Engineer: An aspartate on an exposed strand stands out at this site on the anti-sigma factor antagonist from Actinomycetes bacterium. Our binder is an antibody Fv.

The target sequence is MGVGFEAEVDAGVVRIALSGDLDVSTAPSVEERLVELEDGGAERVILDLRGLGFIDSTGLSLLINADRRARRAGRRVTIVSGTGAPRRILETTGLKGRLDIVEDEPSSADAAEG

The starting design is VH: QVQLVQSGAEVKKPGSSVKVSCKASGGSFSSYSISWVRQAPGQGLEWMGWIRPKYGKTNYAQKFQGRVIITADESSNTAYMELNSLKSEDTAVYYCAKPRLRISLFSGNITYPEDEIWGQGTMVTVSS VL: DIVLTQTPLSLPVSLGDQASISCRSSQSFDPKSLFTFLHWYLQKPGQSPKLLIYKVSNRASGVPDRFSGSGSGTDFTLKISRVEAEDLGVYFCSQYYLNGYWTFGAGTKLELK

The two are predicted to dock like this:
């Protein structure tokens, strides 16, 4: 049980791929790393959830709080849900309409904002 | 194994422009950014800017803003750096590079899934 | 602007000597950060820079274990335990920032006495 955290920093954009379980036991450490990136001056963050097998209400709160922090700073967080369990939970909880969510890696058309 | 191969040396007159190419081979070009760095003879390294080819987004160092244009062609896996209004002070070797910036952490295990890559350099000489 | 200051600018050595090169940043780095992108390069005459050490202390592929990097806060060090002829050249430290800027120190020339 655990969470994988892969970060790619590329010209002001940070892509973070999460794998494993995002729950009460793992979400605090992931959020600490997210805040570190935000404080370090990342212009845009992409959170890729496609590798997650599980996400609970604590993991969802992490996503909501990351979106809130970004909006307050005038920055953007994009969430890549994939087609598995994270997508289904985001749809079921109604967060798909509240968060900037894409199913797969952003296309070239989406890059106009990045 | 990704490699960056640059176009050949150029000799230019003051006031003209130069466009240096940087072709990626052995991997997906759209998965990473390309930076341009120059080095005047006997001098240090100076970052000029970057491009994210997938997104087409660029950022330029303040010193070069207004004179440099960095572009990319995903279909040919090639990035370009164009420097306008050349002066003798622009005589330098121009490099394209992909810095090592990726880390992976799983259950306390840290790995570094990519290498840093530099092109061979392109000498641009600006003389009357 | 963030400045990386290398000392010394020239380091004459004999083969087999220990060598130590300092890089000081005008901005402090959090020692707990996973994202301290402070790198060290060796540039030999007529060649592009070659990555030696990435993220303070990690040796790049193929780099001998006589090279080591350390440091935190504002002060970073590259050490060579026993200098060999192939180690001669100019050493640069660099910092890549999360906002996309990339900066370099002025370089340290490692040369024979």

How do they meet?

Analyst: Every structure and change in binding here is a computed prediction, not a measurement. Numbering is sequential along each chain, with H: for heavy, L: for light and no prefix for the target.

That aspartate, Asp10, hydrogen bonds to H:Ser33. CDR-H3 runs alongside the same strand, with H:Leu101, H:Ile103 and H:Leu105 pairing backbone to backbone with Val9, Ala7 and Phe5. CDR-H2 covers the turn at Ala11, while the light chain meets the helix carrying Glu36 and Leu37.

Engineer: With that as the baseline, what does H:P113K in CDR-H3 do?

Analyst: It ranks better and becomes the baseline. The proline only grazes Glu6, and the lysine has no lasting target contact. Elsewhere, salt bridges form from H:Lys54 to Asp110 and H:Arg100 to Glu8, and H:Tyr55 meets Glu113. The benefit may be indirect, through a freer loop backbone or added positive charge near an acidic strand.

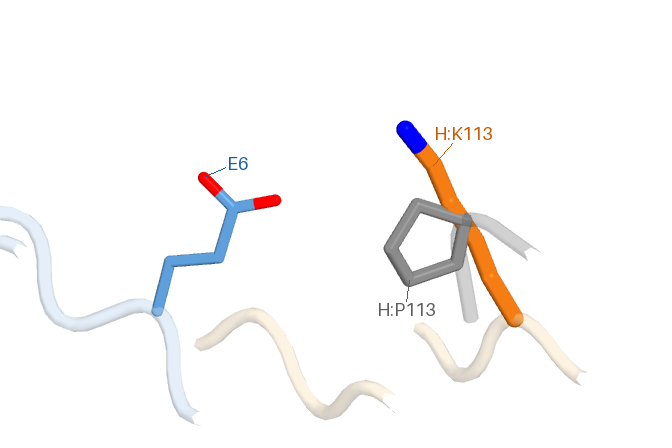
H:P113K near Glu6, with the old side chain gray, the new one orange and target residues blue. The close-ups each come from a single predicted structure, whose polar contacts are dashed; only those that persist from model to model count as bonds in the text.

Engineer: What about H:S30D in CDR-H1 with H:L101F in CDR-H3?

Analyst: The design ranks about the same, so the baseline stays. Aspartate gives up serine's faint contact with Ala109. Phenylalanine keeps leucine's hydrogen bond to Val9, which uses only backbone atoms.

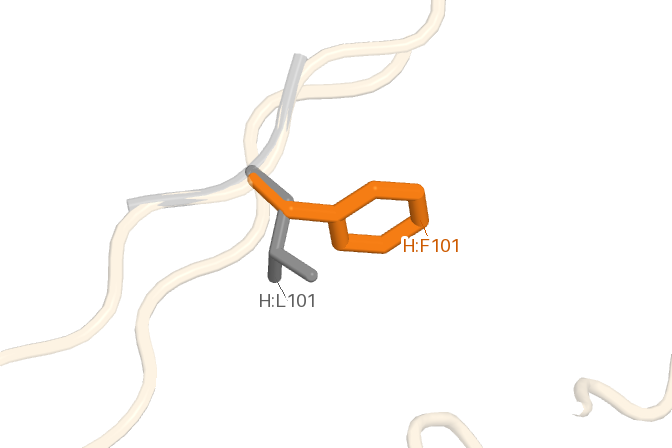
H:L101F, with no target residue close enough to draw.

Engineer: And H:S107N, further along CDR-H3?

Analyst: It is predicted to be tolerated, without a gain, and is not kept. Serine just brushes Val3 and asparagine finds no stable partner, so little seems to depend on this polar exchange.

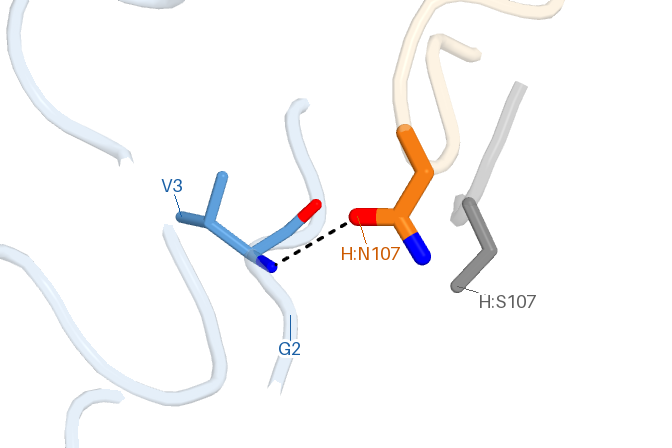
H:S107N beside the target's Gly2 and Val3.

Engineer: How does H:K57Y in CDR-H2 fare?

Analyst: It ranks worse, and lysine stays. H:Lys57 forms a salt bridge with Glu43, which a neutral tyrosine cannot reproduce. That is a plausible cause, but the mutant's placement is too uncertain to describe its contacts.

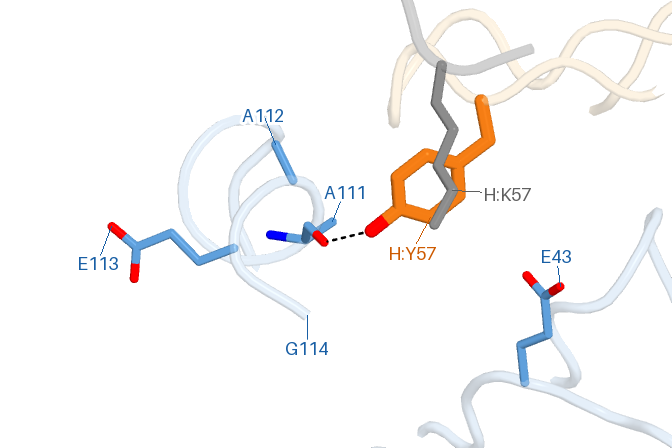
H:K57Y with the target's Glu43 and Ala111 through Gly114.

Engineer: What happens with L:F35T in CDR-L1?

Analyst: This mutation is predicted to be advantageous and joins the baseline. Phenylalanine lies against Phe5, Glu36 and Leu37, whereas threonine sits against Leu37 and Gly40. Nearby, L:Leu34 gains packing with Glu36 and Leu37, and L:Leu98 with Gly41. The smaller side chain may let the light chain settle more closely on the helix.

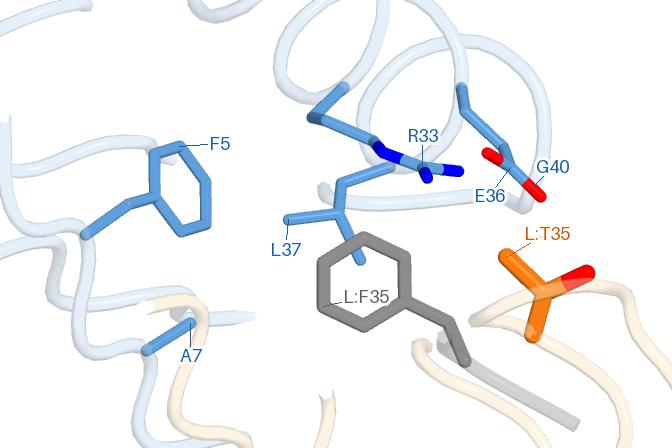
L:F35T among Phe5, Ala7, Arg33, Glu36, Leu37 and Gly40.

Engineer: Suppose H:L105I in CDR-H3 comes with L:N99T in CDR-L3?

Analyst: Together they rank better, and both carry forward. Isoleucine preserves leucine's backbone bond to Phe5 and its packing against Phe5 and Arg33. Threonine rests on Gly41, where asparagine only skims Ala11, Gly12 and Gly41. L:Leu98 also reaches Val14, although L:Ser33 loses its hydrogen bond to Glu36. Beta-branched isoleucine generally suits a strand, and threonine may fit the target loop more snugly, but their contributions cannot be separated.

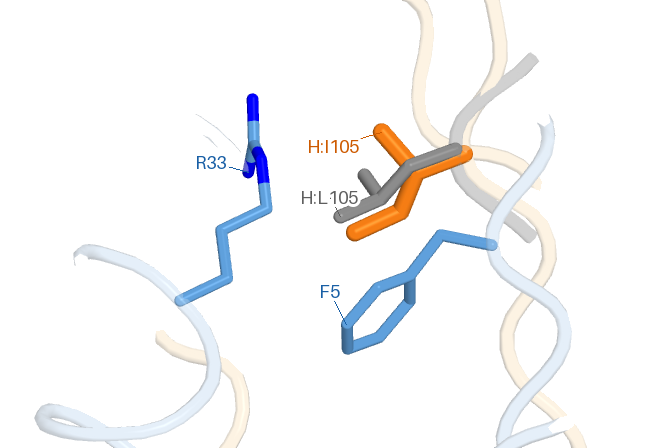
H:L105I beside Phe5 and Arg33.

Engineer: What do H:Y32K and H:S33K do together in CDR-H1?

Analyst: They are predicted to be severely damaging and are dropped. In the baseline, H:Tyr32 lightly contacts Asp10 and Ser108, and H:Ser33 hydrogen bonds to Asp10 through both backbone and side chain. Lysine might seem a natural partner for aspartate, but it may be too long for the space serine occupies. The new arrangement cannot be placed reliably, and either mutation could be responsible.

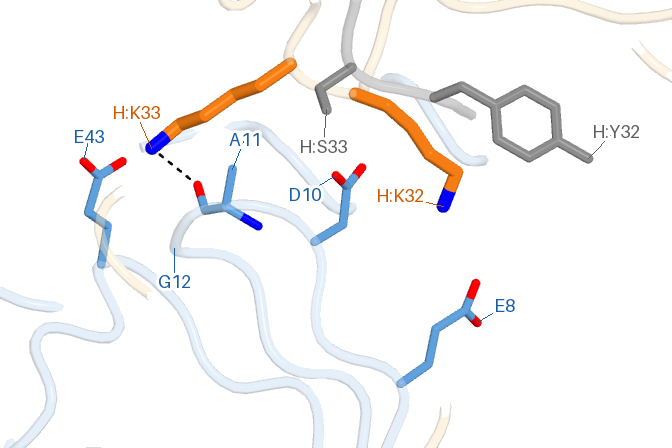
H:Y32K and H:S33K with Glu8, Asp10, Ala11, Gly12 and Glu43.

Engineer: And H:S30N in the same loop?

Analyst: The ranking is essentially unchanged, so serine remains. Its glancing contact with Ala109 becomes equally light contact with Ser108 and Ala109, as expected at the rim of an interface. The bridge from H:Lys54 to Asp110 disappears without evident cost.

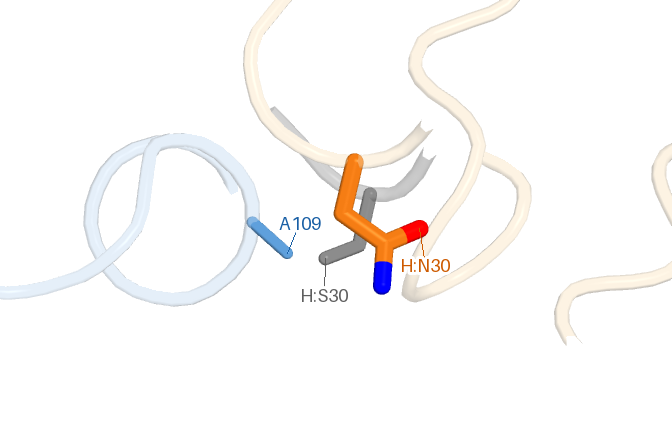
H:S30N near the target's Ala109.

Engineer: How about H:W50I in CDR-H2 with the reversion H:I105L?

Analyst: That design ranks far worse, and the baseline holds. Tryptophan lies against Ala11, which isoleucine scarcely reaches. The restored H:Leu105 keeps the same contacts with Phe5 and Arg33. H:Arg52 picks up packing with Ala11, while H:Tyr55 leaves Ala109. Losing the broad ring over the turn looks like the likelier cause, though neither mutation is tested alone.

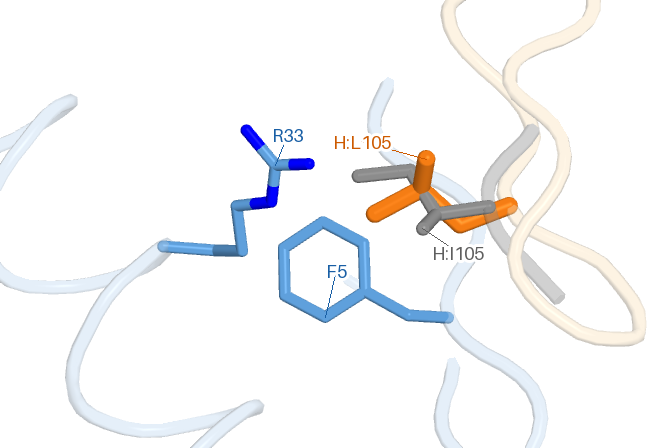
H:I105L beside Phe5 and Arg33.

Engineer: What comes of H:R52F in CDR-H2 plus H:E114A in CDR-H3?

Analyst: The pair ranks better and sets a new baseline. Arginine hydrogen bonds to the Ala11 backbone, bridges to Glu43 and touches Val13 and Ala112. Phenylalanine simply packs against Asp10 and Val13. H:Tyr55 moves from Ala109 to Val13 and Arg44, while H:Lys54 leaves Ala109 and Asp110 and approaches the like-charged Arg15.

Neither H:Glu114 nor its replacement holds a target contact. The ring may suit the nonpolar Val13, and removing glutamate may ease repulsion from an acidic target, but these mixed contact changes do not establish the cause.

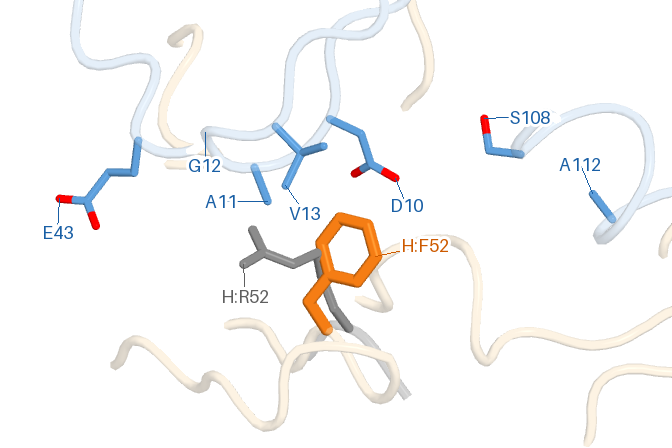
H:R52F with the target's Asp10 through Val13, Glu43, Ser108 and Ala112.

Engineer: How does H:Y112A in CDR-H3 compare?

Analyst: It ranks worse and is discarded. Neither side chain has a persistent target contact. H:Ser104 loses its hydrogen bond to Glu6, although L:Phe37 gains packing with Val9 and L:Leu98 a backbone bond to Ala11. Perhaps the tyrosine supports the loop's shape from within the antibody.

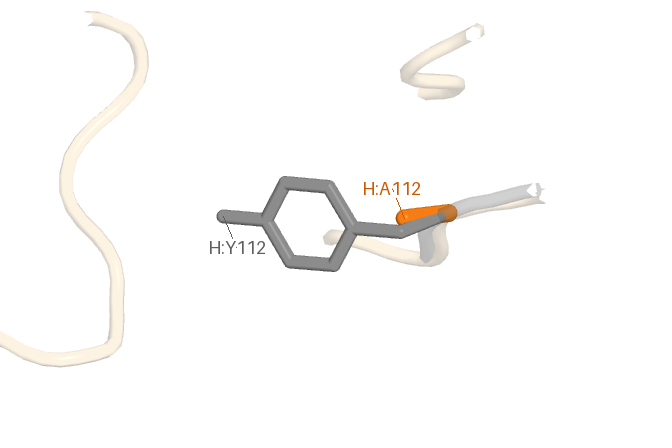
H:Y112A, with no target residue near enough to show.

Engineer: And H:S31D in CDR-H1 with L:L98V in CDR-L3?

Analyst: They are predicted to be tolerated, ranking about level, and neither is adopted. Serine's packing against Ser108 gives way to aspartate's faint contacts with Asp10 and the target's Ser107. Valine retains Val9, Gly40, Gly41 and the backbone bond to Gly12, but lacks leucine's reach to Leu37 and Ala42. Salt bridges from H:Lys57 to Glu43 and H:Arg102 to Glu8 also go. The contacts do not explain why the ranking holds.

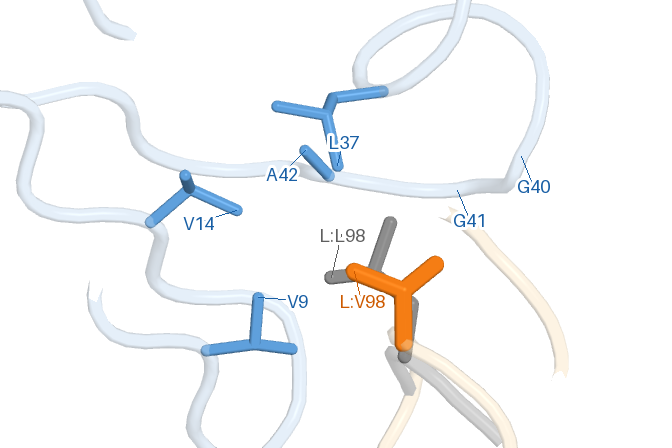
L:L98V among Val9, Val14, Leu37, Gly40, Gly41 and Ala42.

Engineer: What if H:K57Y is paired with L:T99R?

Analyst: The combination is predicted to be damaging, leaving the baseline as it is. Tyrosine trades the Glu43 salt bridge for packing against Val13 and Arg44. Arginine keeps threonine's Gly41 contact but brings positive charge near Arg75. H:Lys54 and H:Tyr55 gain contacts with Glu105, and H:Tyr55 with Ile46, while L:Thr35 loses Glu36. Both the lost bridge and the repulsion could contribute, and the former fits the earlier result for H:K57Y alone.

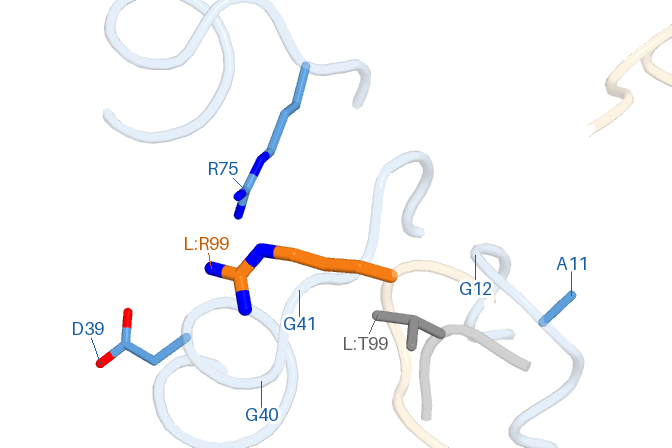
L:T99R with Ala11, Gly12, Asp39, Gly40, Gly41 and Arg75.

Engineer: What does H:L101K do in CDR-H3?

Analyst: It ranks worse, so leucine stays. The backbone bond to Val9 survives, and H:Arg100 adds packing with Glu8 and Asp10, so the contacts offer no clear reason. Since phenylalanine is tolerated here in an earlier pair, the position may prefer a hydrophobic side chain to a charged one.

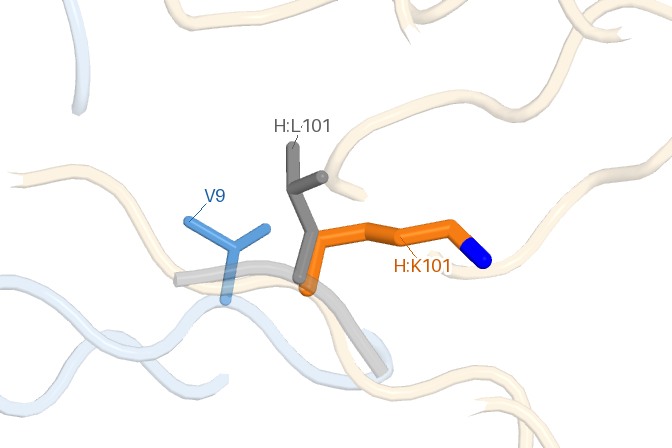
H:L101K beside Val9.

Engineer: What about H:F52K in CDR-H2 with L:L34N in CDR-L1?

Analyst: This design ranks far worse and is set aside. Phenylalanine's packing against Asp10 and Val13 dwindles to lysine brushing Ala11 and Val13. Leucine covers Arg33, Glu36 and Leu37 and makes a backbone hydrogen bond to Glu36, but asparagine keeps only the Glu36 packing.

The antibody also shifts: H:Tyr32 gains contacts with Asp10 and Arg15, H:Lys54 moves away from Arg15, and H:Tyr55 loses Val13 and Arg44. Removing hydrophobic contact from both chains may unsettle the pose, though each mutation's share is unknown.

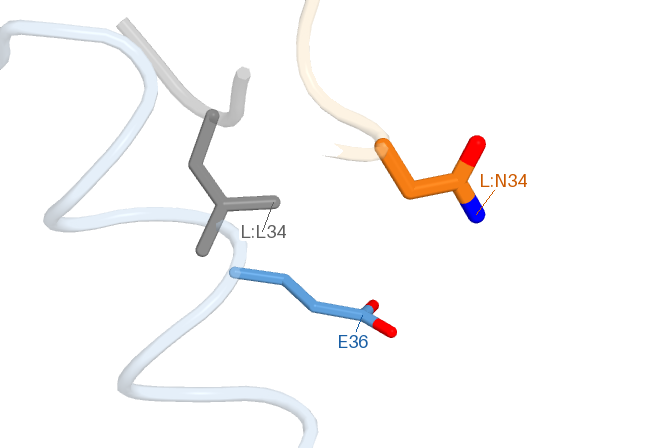
L:L34N near Glu36, with the old binder overlaid on the new pose.

Engineer: Which design comes out best overall?

Analyst: The one carrying H:R52F, H:L105I, H:P113K, H:E114A, L:F35T and L:N99T. It ranks far better than the start, and its interface is predicted with confidence.

Its sequence is VH: QVQLVQSGAEVKKPGSSVKVSCKASGGSFSSYSISWVRQAPGQGLEWMGWIFPKYGKTNYAQKFQGRVIITADESSNTAYMELNSLKSEDTAVYYCAKPRLRISIFSGNITYKADEIWGQGTMVTVSS VL: DIVLTQTPLSLPVSLGDQASISCRSSQSFDPKSLTTFLHWYLQKPGQSPKLLIYKVSNRASGVPDRFSGSGSGTDFTLKISRVEAEDLGVYFCSQYYLTGYWTFGAGTKLELK

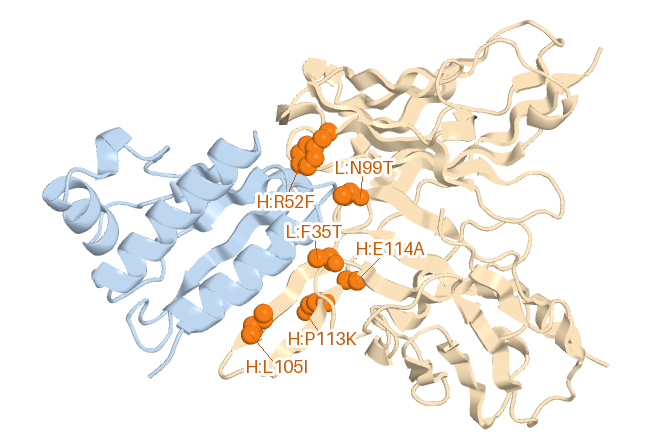
The final complex, with the target pale blue, the binder pale orange and side chains that differ from the start as orange spheres.

Engineer: So what does this target want from a binder?

Analyst: The predictions favor a CDR-H3 that pairs with the backbone of Phe5, Ala7 and Val9, using hydrophobic residues such as H:Ile105, H:Ile103 and H:Leu101. The target's acids take polar partners: H:Ser104 for Glu6, H:Arg100 and H:Arg102 for Glu8, small H:Ser33 for Asp10, and positive H:Lys57 for Glu43. Aromatic H:Trp50 and H:Phe52 cover the turn from Asp10 to Val13. On the helix and following loop, the favored design uses nonpolar L:Leu34 and L:Leu98 with compact L:Thr35 and L:Thr99. Away from direct contact, H:Lys113 is preferred to proline and H:Tyr112 to alanine.

The predictions argue against tyrosine in place of H:Lys57 and lysine in place of H:Leu101. With less certainty, because the evidence comes from pairs, they also discourage crowding Asp10 with lysines, shrinking H:Trp50, placing arginine near Arg75, and making H:Phe52 and L:Leu34 polar.